The target is the HalOD1 output domain-containing protein from Salinigranum.

Target sequence: MADSDRHAVDGEPRQYSRDTTSPCSHAIVSAVATHLDCSPLDLEPLYLRVDPDALDALVDRQTGDTRTLSVSFGFAGCTVDADRHRIHVARDADTTLPDH

Starting nanobody (VHH), numbered sequentially: EVQLVESGGGLVQPGGSLRLSCAASGYTVSSRANGWYRQAPGKGREFVAAISRSGGTSYADSVKGRFTISRDNSKNTVYLQMNSLRAEDTAVYYCAAYTSQYGPPGYWGQGTQVTVSS

Co-folded model of the target and the binder:
């Protein structure tokens, strides 16, 4: 059992649960860094792709039902889809990053 | 004190090339993301290129394939190689250093003029 079924396919899209104590922008940077197996400091600044303050205000001030708003954008060679509770990360086909 | 000093701007014909330099002091260029921005007359400052701490690069769509950002850590300098220049590349080019993932660059140079004219 050790070999095939728990060894997820590299580069597959993944969902990451958000830490409720941090802003959406911080959660996105952490999730993408984890997905790419690198330090957050190795990524391009999130600011290049979106306004992080506007993103946090839009996503994190949702009330009541938990998934009425999500955002989607490209960041660090990934497509990111985020709402108040989760971050979905998928590596873009066109992006070339260093192999680990 | 952080300082960024651009050089290498000038007048060039369409299709020509220029290499901009940004000499940094007060920090090590490999310790932060660095970028280039430009501002054409009557327009806001727009993103051109960035290089992350790990050396990963990002480009505005309008310059992709023509411009290359790089750095030389031994000279503490960031470069922008600009090839296949066009009239719409005419602008003041600014070197910048990011202080976080989440905001605009915290440090800016004074700018260097690039003029592409036939």
């Amino acid at each position: 059992m050790a070999d095939s079924d728990r060894h997820a396919v590299d580069g597959e899209p993944r969902q990451y649960s958000r830490d409720t104590t941090s802003p959406c922008s911080h959660a996105i940077v952490s999730a993408v860094a984890t997905h790419l197996d690198c330090s957050p400091l190795d990524l391009e600044p999130l600011y290049l792709r979106v306004d992080p303050d506007a993103l946090d205000a839009l996503v994190d001030r949702q009330t009541g039902d938990t998934r009425t708003l999500s955002v989607s954008f490209g960041f660090a060679g990934c497509t990111v889809d985020a709402d108040r509770h989760r971050i979905h990360v998928a590596r873009d086909a066109d992006t070339t990053l260093p192999d680990h | 004190e952080v300082q960024l000093v651009e050089s290498g701007g000038g007048l060039v014909q369409p299709g020509g090339s220029l290499r901009l330099s940004c000499a940094a002091s007060g920090y090590t260029v490999s310790s932060r993301a660095n970028g280039w921005y430009r501002q054409a007359p009557g327009k806001g400052r727009e993103f051109v290129a960035a290089i992350s701490r790990s050396g990963g690069t990002s480009y505005a769509d309008s310059v992709k394939g023509r411009f290359t950002i790089s750095r030389d850590n031994s000279k503490n300098t960031v470069y922008l190689q600009m090839n296949s220049l066009r009239a719409e590349d005419t602008a003041v080019y600014y070197c910048a250093a990011y202080t976080s993932q989440y905001g605009p660059p915290g440090y800016w140079g004074q700018g260097t003029q690039v003029t592409v004219s036939s």

All structures and shifts in binding described here come from computation, not experiment.

The first design, Ser52Pro/Gln101Gly, is predicted to bind far more weakly than the starting nanobody. Originally, the binder's Ser52 in CDR2 hydrogen-bonds to the backbone of target Asp42, while the Gln101 side chain in CDR3 bonds to the target backbone at Pro40, Leu43 and Leu46. Neither replacement can make these side-chain bonds, which may be why the variant cannot be placed reliably on the target.

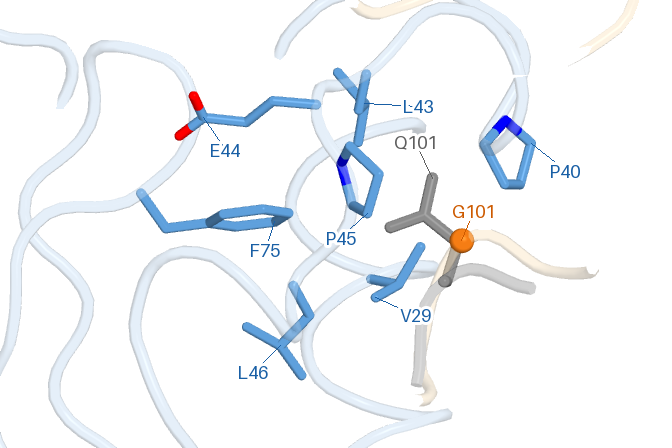
Gln101Gly near target Pro40, Leu43 and Leu46, with the old side chain in gray, the new in orange and target residues in blue. Dashes in these pictures mark polar contacts in a single prediction; the text counts only contacts that most of the models share.

Tyr98Arg/Gly103Glu, also made on the starting nanobody, is strongly disfavored by the calculation. In CDR3, Tyr98 rests against target Pro45 and Leu48, and Gly103 grazes target Tyr47. No dependable pose emerges afterward, perhaps because charged side chains suit this largely nonpolar patch poorly.

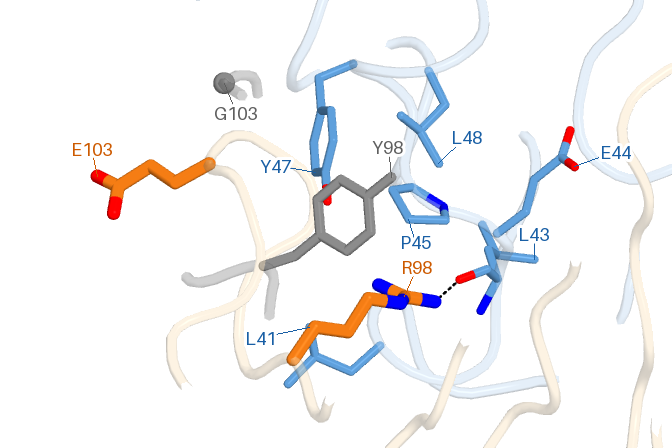
Tyr98Arg/Gly103Glu beside target Pro45, Tyr47 and Leu48.

Arg53Pro/Ser54Thr/Tyr98Trp is predicted to boost binding and becomes the best design so far. In CDR2, Arg53 gives up a salt bridge to target Asp42 and Ser54 a hydrogen bond to its backbone, though both replacements still lie against that residue. Trp98 covers target Pro45 and Leu48 as tyrosine did. Its larger ring may fit them better, but the three substitutions share the credit.

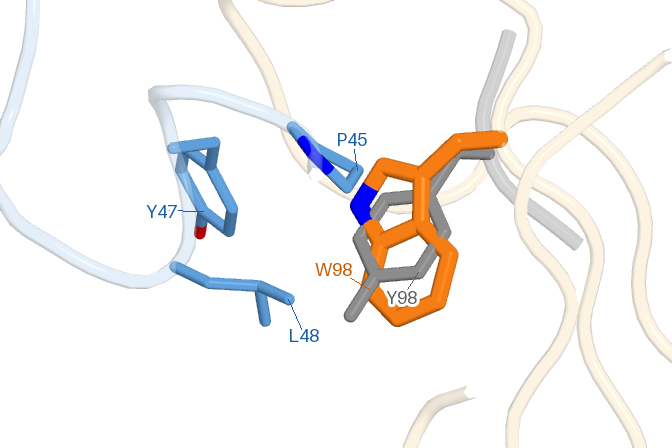
Tyr98Trp with target Pro45, Tyr47 and Leu48.

Adding Thr57Asp/Ser58Val in CDR2 is predicted to stabilize the complex further, and both are carried forward. Position 57 makes no lasting target contact either way. Ser58 hydrogen-bonds to target Glu44 and Arg49, whereas Val58 nestles against Glu44 and Leu48, plausibly extending the nonpolar cover over that leucine. The binder's Thr54 also gains hydrogen bonds to the backbone of target Asp42.

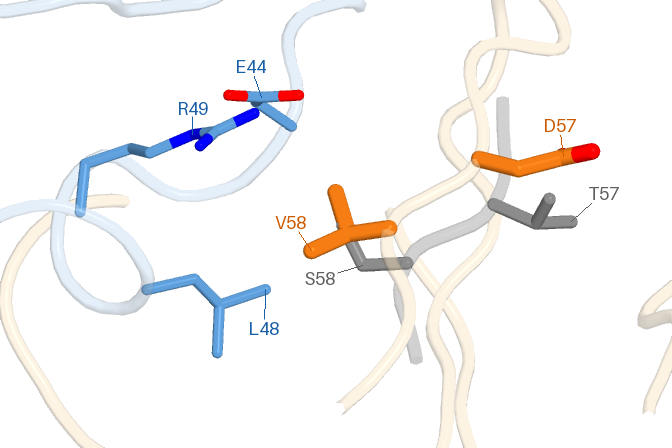
Thr57Asp/Ser58Val with target Glu44, Leu48 and Arg49.

With Ser52Asn/Pro53Ala/Tyr102Phe, the nanobody is predicted to bind much more weakly than the best design so far. In CDR3, Phe102 keeps the tyrosine's contacts with target Ser25, His26, Val29, Leu46 and Pro52. Asn52, like serine, only brushes the target, but the rest of CDR2 loosens: Ala53 hardly meets target Asp42, Thr54 loses its hydrogen bonds there, and Val58 leaves target Leu48. This loosening may account for much of the loss.

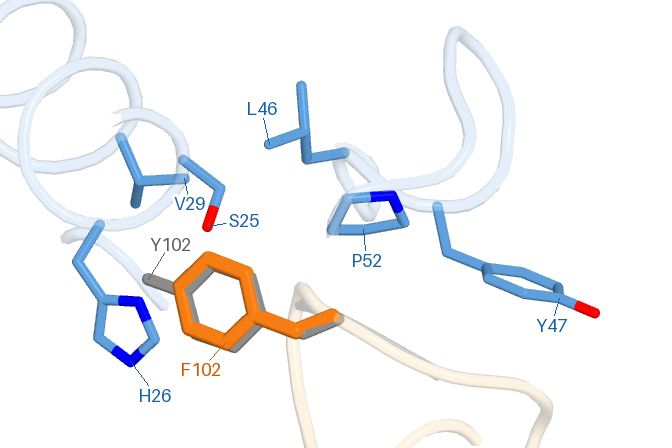
Tyr102Phe among target Ser25, His26, Val29, Leu46 and Pro52.

Ser31Glu/Ala50Gly is computed to be highly unfavorable. Ser31 in CDR1 and Ala50 in CDR2 lose faint contacts with target Leu41 and Leu48, respectively, and the main-chain bond between binder Thr54 and target Asp42 disappears. These changes hardly explain so large an effect. Glycine may make CDR2 too flexible, or the acidic target may repel glutamate.

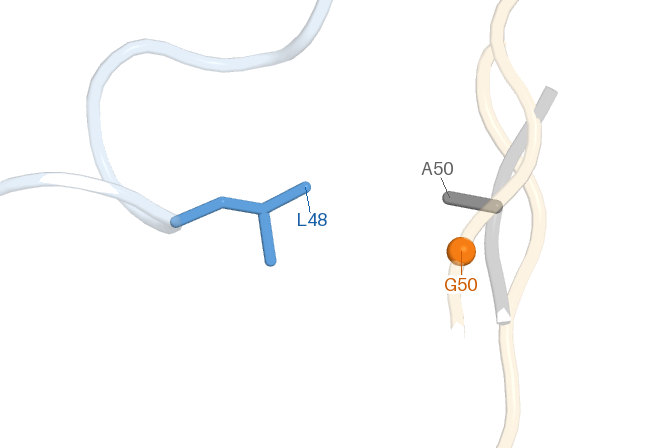
Ala50Gly near target Leu48.

The calculation heavily disfavors Ala50Tyr/Pro53Arg/Tyr102Asn. No trustworthy pose results, so only the old contacts offer clues. Asn102 lacks the ring that lay against target Val29, Leu46 and Pro52, and Tyr50 may be too bulky beside target Leu48. Arg53 replaces the proline next to target Asp42, but the starting nanobody accommodates it, making it a less likely cause.

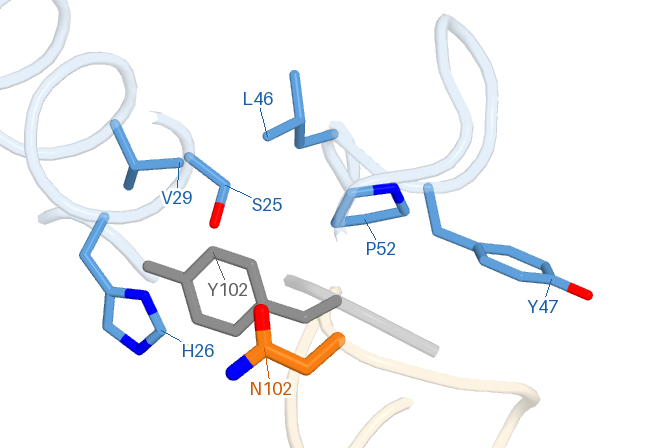
Tyr102Asn, overlaid on the earlier design's pose, with target His26, Val29, Leu46 and Pro52.

Ser52Lys/Val58Trp/Tyr102His is predicted to diminish binding sharply, leaving the nanobody's placement uncertain. Lys52 and Trp58 both add bulk where small side chains sat near target Glu44, and His102 brings a more polar ring to target Val29 and Leu46. Crowding and poorer nonpolar contact could both contribute.

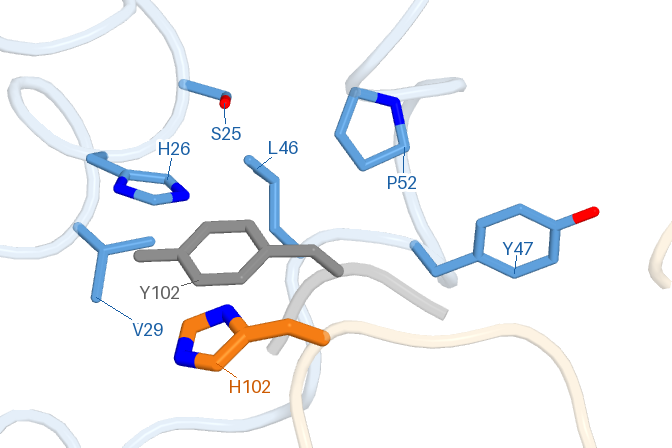
Tyr102His with target Ser25, His26, Val29 and Leu46.

Trp98Tyr/Gln101Pro is predicted to destabilize the complex. Tyr98 still meets target Pro45 and Leu48, and Pro101 retains the contact with target Val29 and the main-chain bonds to Leu46 and Tyr47. Gone are the glutamine's contact with target Pro45 and its side-chain bonds to the backbone of Pro40, Leu43, Glu44 and Leu46. The binder's Tyr102 also slips off target Leu46. The missing amide is a likely cause, though the smaller ring at 98 may matter too.

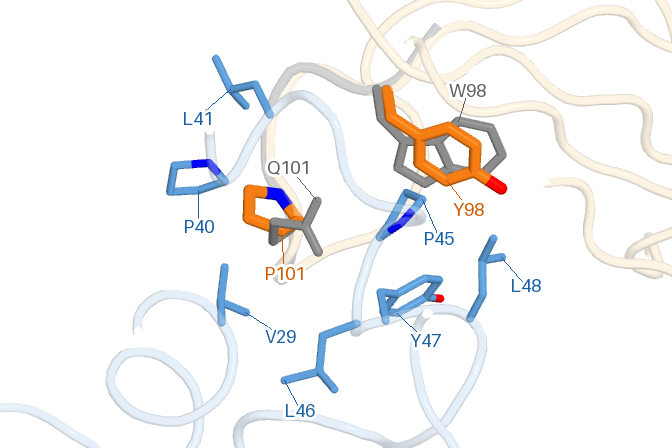
Trp98Tyr/Gln101Pro with target Val29, Pro45, Leu46, Tyr47 and Leu48.

Thr54Ile/Pro104Arg leaves predicted binding about the same and is not kept. Ile54 reaches target Cys38 and Leu43 and preserves the main-chain bond to Asp42, but has no hydroxyl for threonine's side-chain bond. The gain and loss may cancel. In CDR3, Arg104 leans on target Tyr47 as proline did.

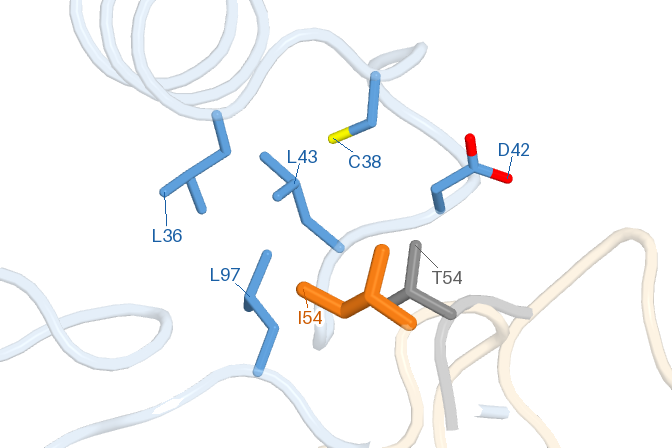
Thr54Ile near target Cys38, Asp42 and Leu43.

The design with Pro53Ser/Val58Thr is predicted to bind more weakly. Ser53 trades proline's contact with target Asp42 for a hydrogen bond to the Leu41 backbone, and binder Thr54 loses its main-chain bond to target Asp42. Thr58, shaped like valine but polar, leaves target Leu48 and only skims Glu44. That fits a nonpolar preference at 58, although neither substitution is tested alone.

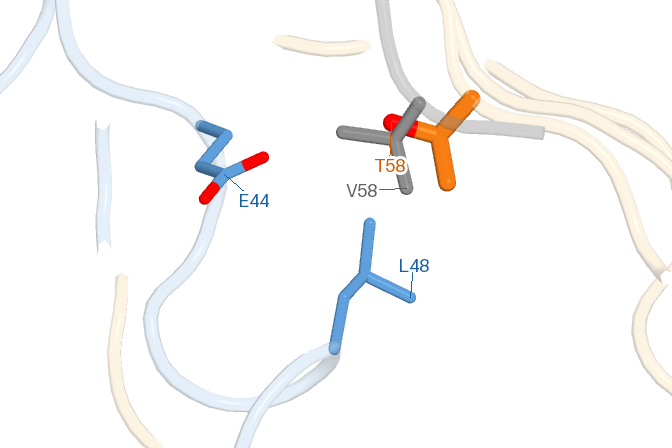
Val58Thr with target Glu44 and Leu48.

Tyr102Phe/Pro104Val is computed to be unfavorable. Phe102 touches the same target residues as tyrosine, and Val104 stays against target Tyr47, so the contacts do not explain the result. The tyrosine's hydroxyl or the proline's stiffening of CDR3 may matter.

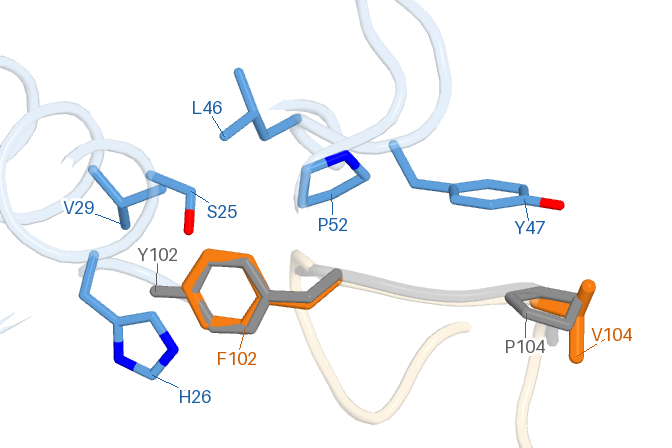
Tyr102Phe/Pro104Val with target His26, Val29, Leu46, Tyr47 and Pro52.

Ser31Trp/Ser52Met/Trp98Tyr is predicted to destabilize the complex severely. Trp31 finds no steady partner, and Tyr98 keeps the contacts with target Pro45 and Leu48. Met52 now presses on target Glu44, while binder Pro53 loses its contact with target Asp42 and binder Thr54 its hydrogen bonds there. The longer side chain at 52 may be pushing CDR2 away.

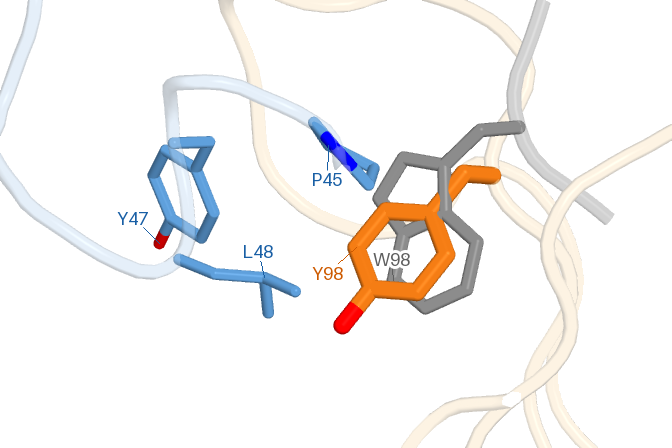
Trp98Tyr beside target Pro45, Tyr47 and Leu48.

Ala50Phe/Gln101Trp is strongly disfavored by the calculation, which settles on no credible pose. Trp101 cannot reproduce the glutamine's hydrogen-bond network along the target backbone between Pro40 and Leu46, and Phe50 puts a ring where a methyl group just reached target Leu48. Either could disrupt the fit.

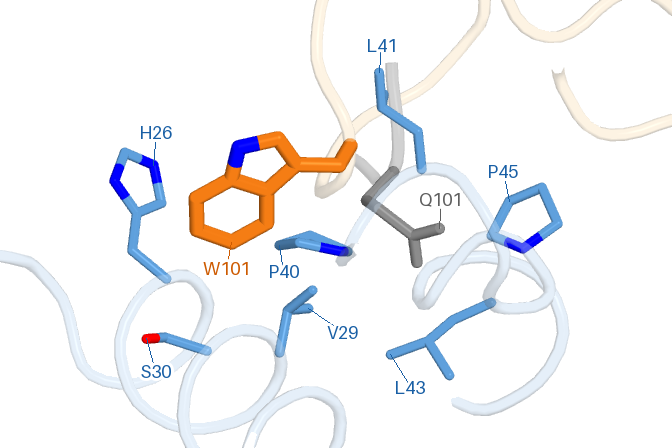
Gln101Trp among target Val29, Pro40, Leu43 and Pro45.

With Pro53Lys/Thr54Lys, the nanobody is predicted to bind more tightly, making this the best design so far. Lys53 forms a main-chain hydrogen bond with target Asp42. Lys54 keeps the main-chain bond to that residue, adds another to target Glu44 and lies along Cys38 and Leu43. The binder's Ser52 also gains a bond to the backbone of target Glu44. Neither lysine forms a salt bridge, so closer backbone pairing is a plausible explanation, perhaps aided by general attraction to the acidic loop.

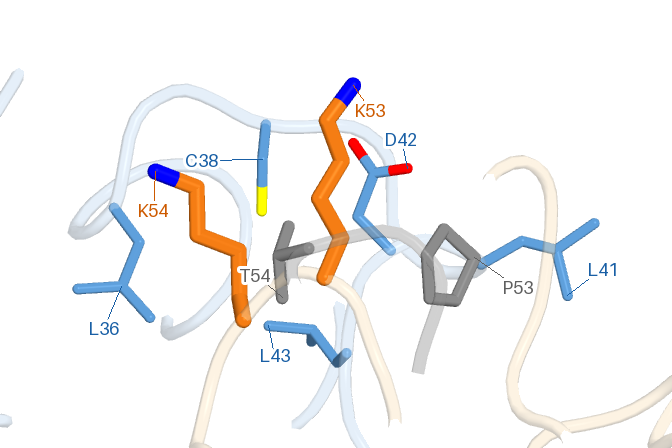
Pro53Lys/Thr54Lys with target Cys38, Leu41, Asp42 and Leu43.

Lys53Met/Lys54Tyr is computed to be roughly neutral, so the lysines stay. The main-chain bonds to target Asp42 and Glu44 persist, which suggests that they do not need positive charge. Tyr54 additionally reaches target Leu36, but binder Val58 loses its hold on target Glu44 and Leu48.

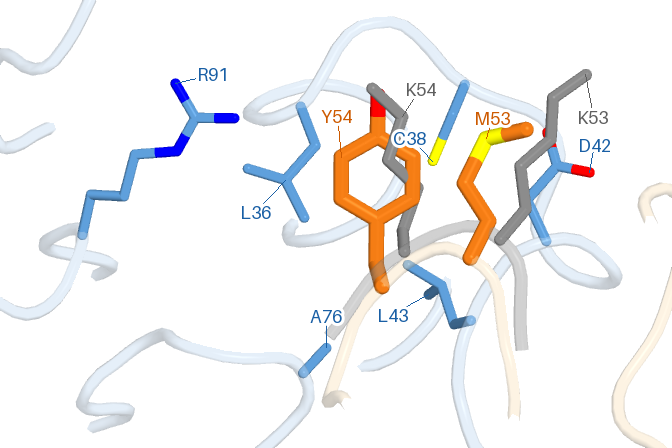
Lys53Met/Lys54Tyr with target Leu36, Cys38, Asp42 and Leu43.

The best design overall carries Arg53Lys/Ser54Lys/Thr57Asp/Ser58Val/Tyr98Trp. It is predicted to bind far more tightly than the starting nanobody, and its interface is modelled with confidence.

Final sequence: EVQLVESGGGLVQPGGSLRLSCAASGYTVSSRANGWYRQAPGKGREFVAAISKKGGDVYADSVKGRFTISRDNSKNTVYLQMNSLRAEDTAVYYCAAWTSQYGPPGYWGQGTQVTVSS

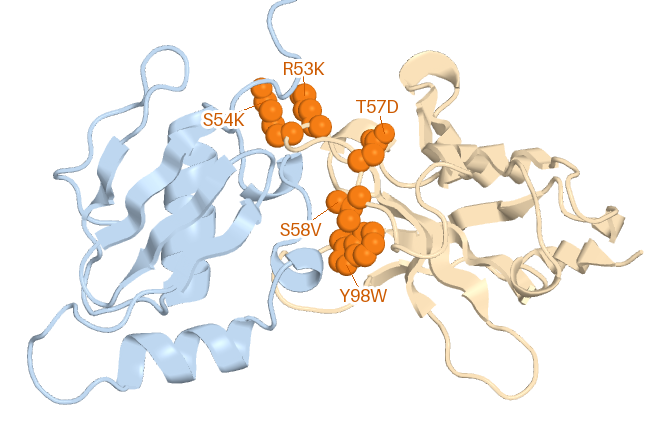
The final complex, with the target in pale blue, the binder in pale orange and side chains that differ from the start as orange spheres.

The predictions favor a binder that hydrogen-bonds to the target's backbone from Pro40 to Tyr47 and covers the nonpolar side chains nearby. In CDR3, that means glutamine at 101 for its amide, tyrosine at 102 against target Val29, Leu46 and Pro52, and an aromatic ring at 98, preferably tryptophan, over target Pro45 and Leu48. The binder's Ala33 and Phe47, never varied, share that last patch, and its Pro104 rests on target Tyr47.

In CDR2, the calculation favors a small serine at 52, a compact nonpolar valine at 58, and residues at 53 and 54 whose backbones pair with target Asp42 and Glu44. Two lysines serve, as does methionine with tyrosine. Designs that replace the binder's Ala50, Ser52, Gln101 or Tyr102, or put charges at 98 and 103, are all disfavored, though each substitution comes with others and its own cost remains an inference.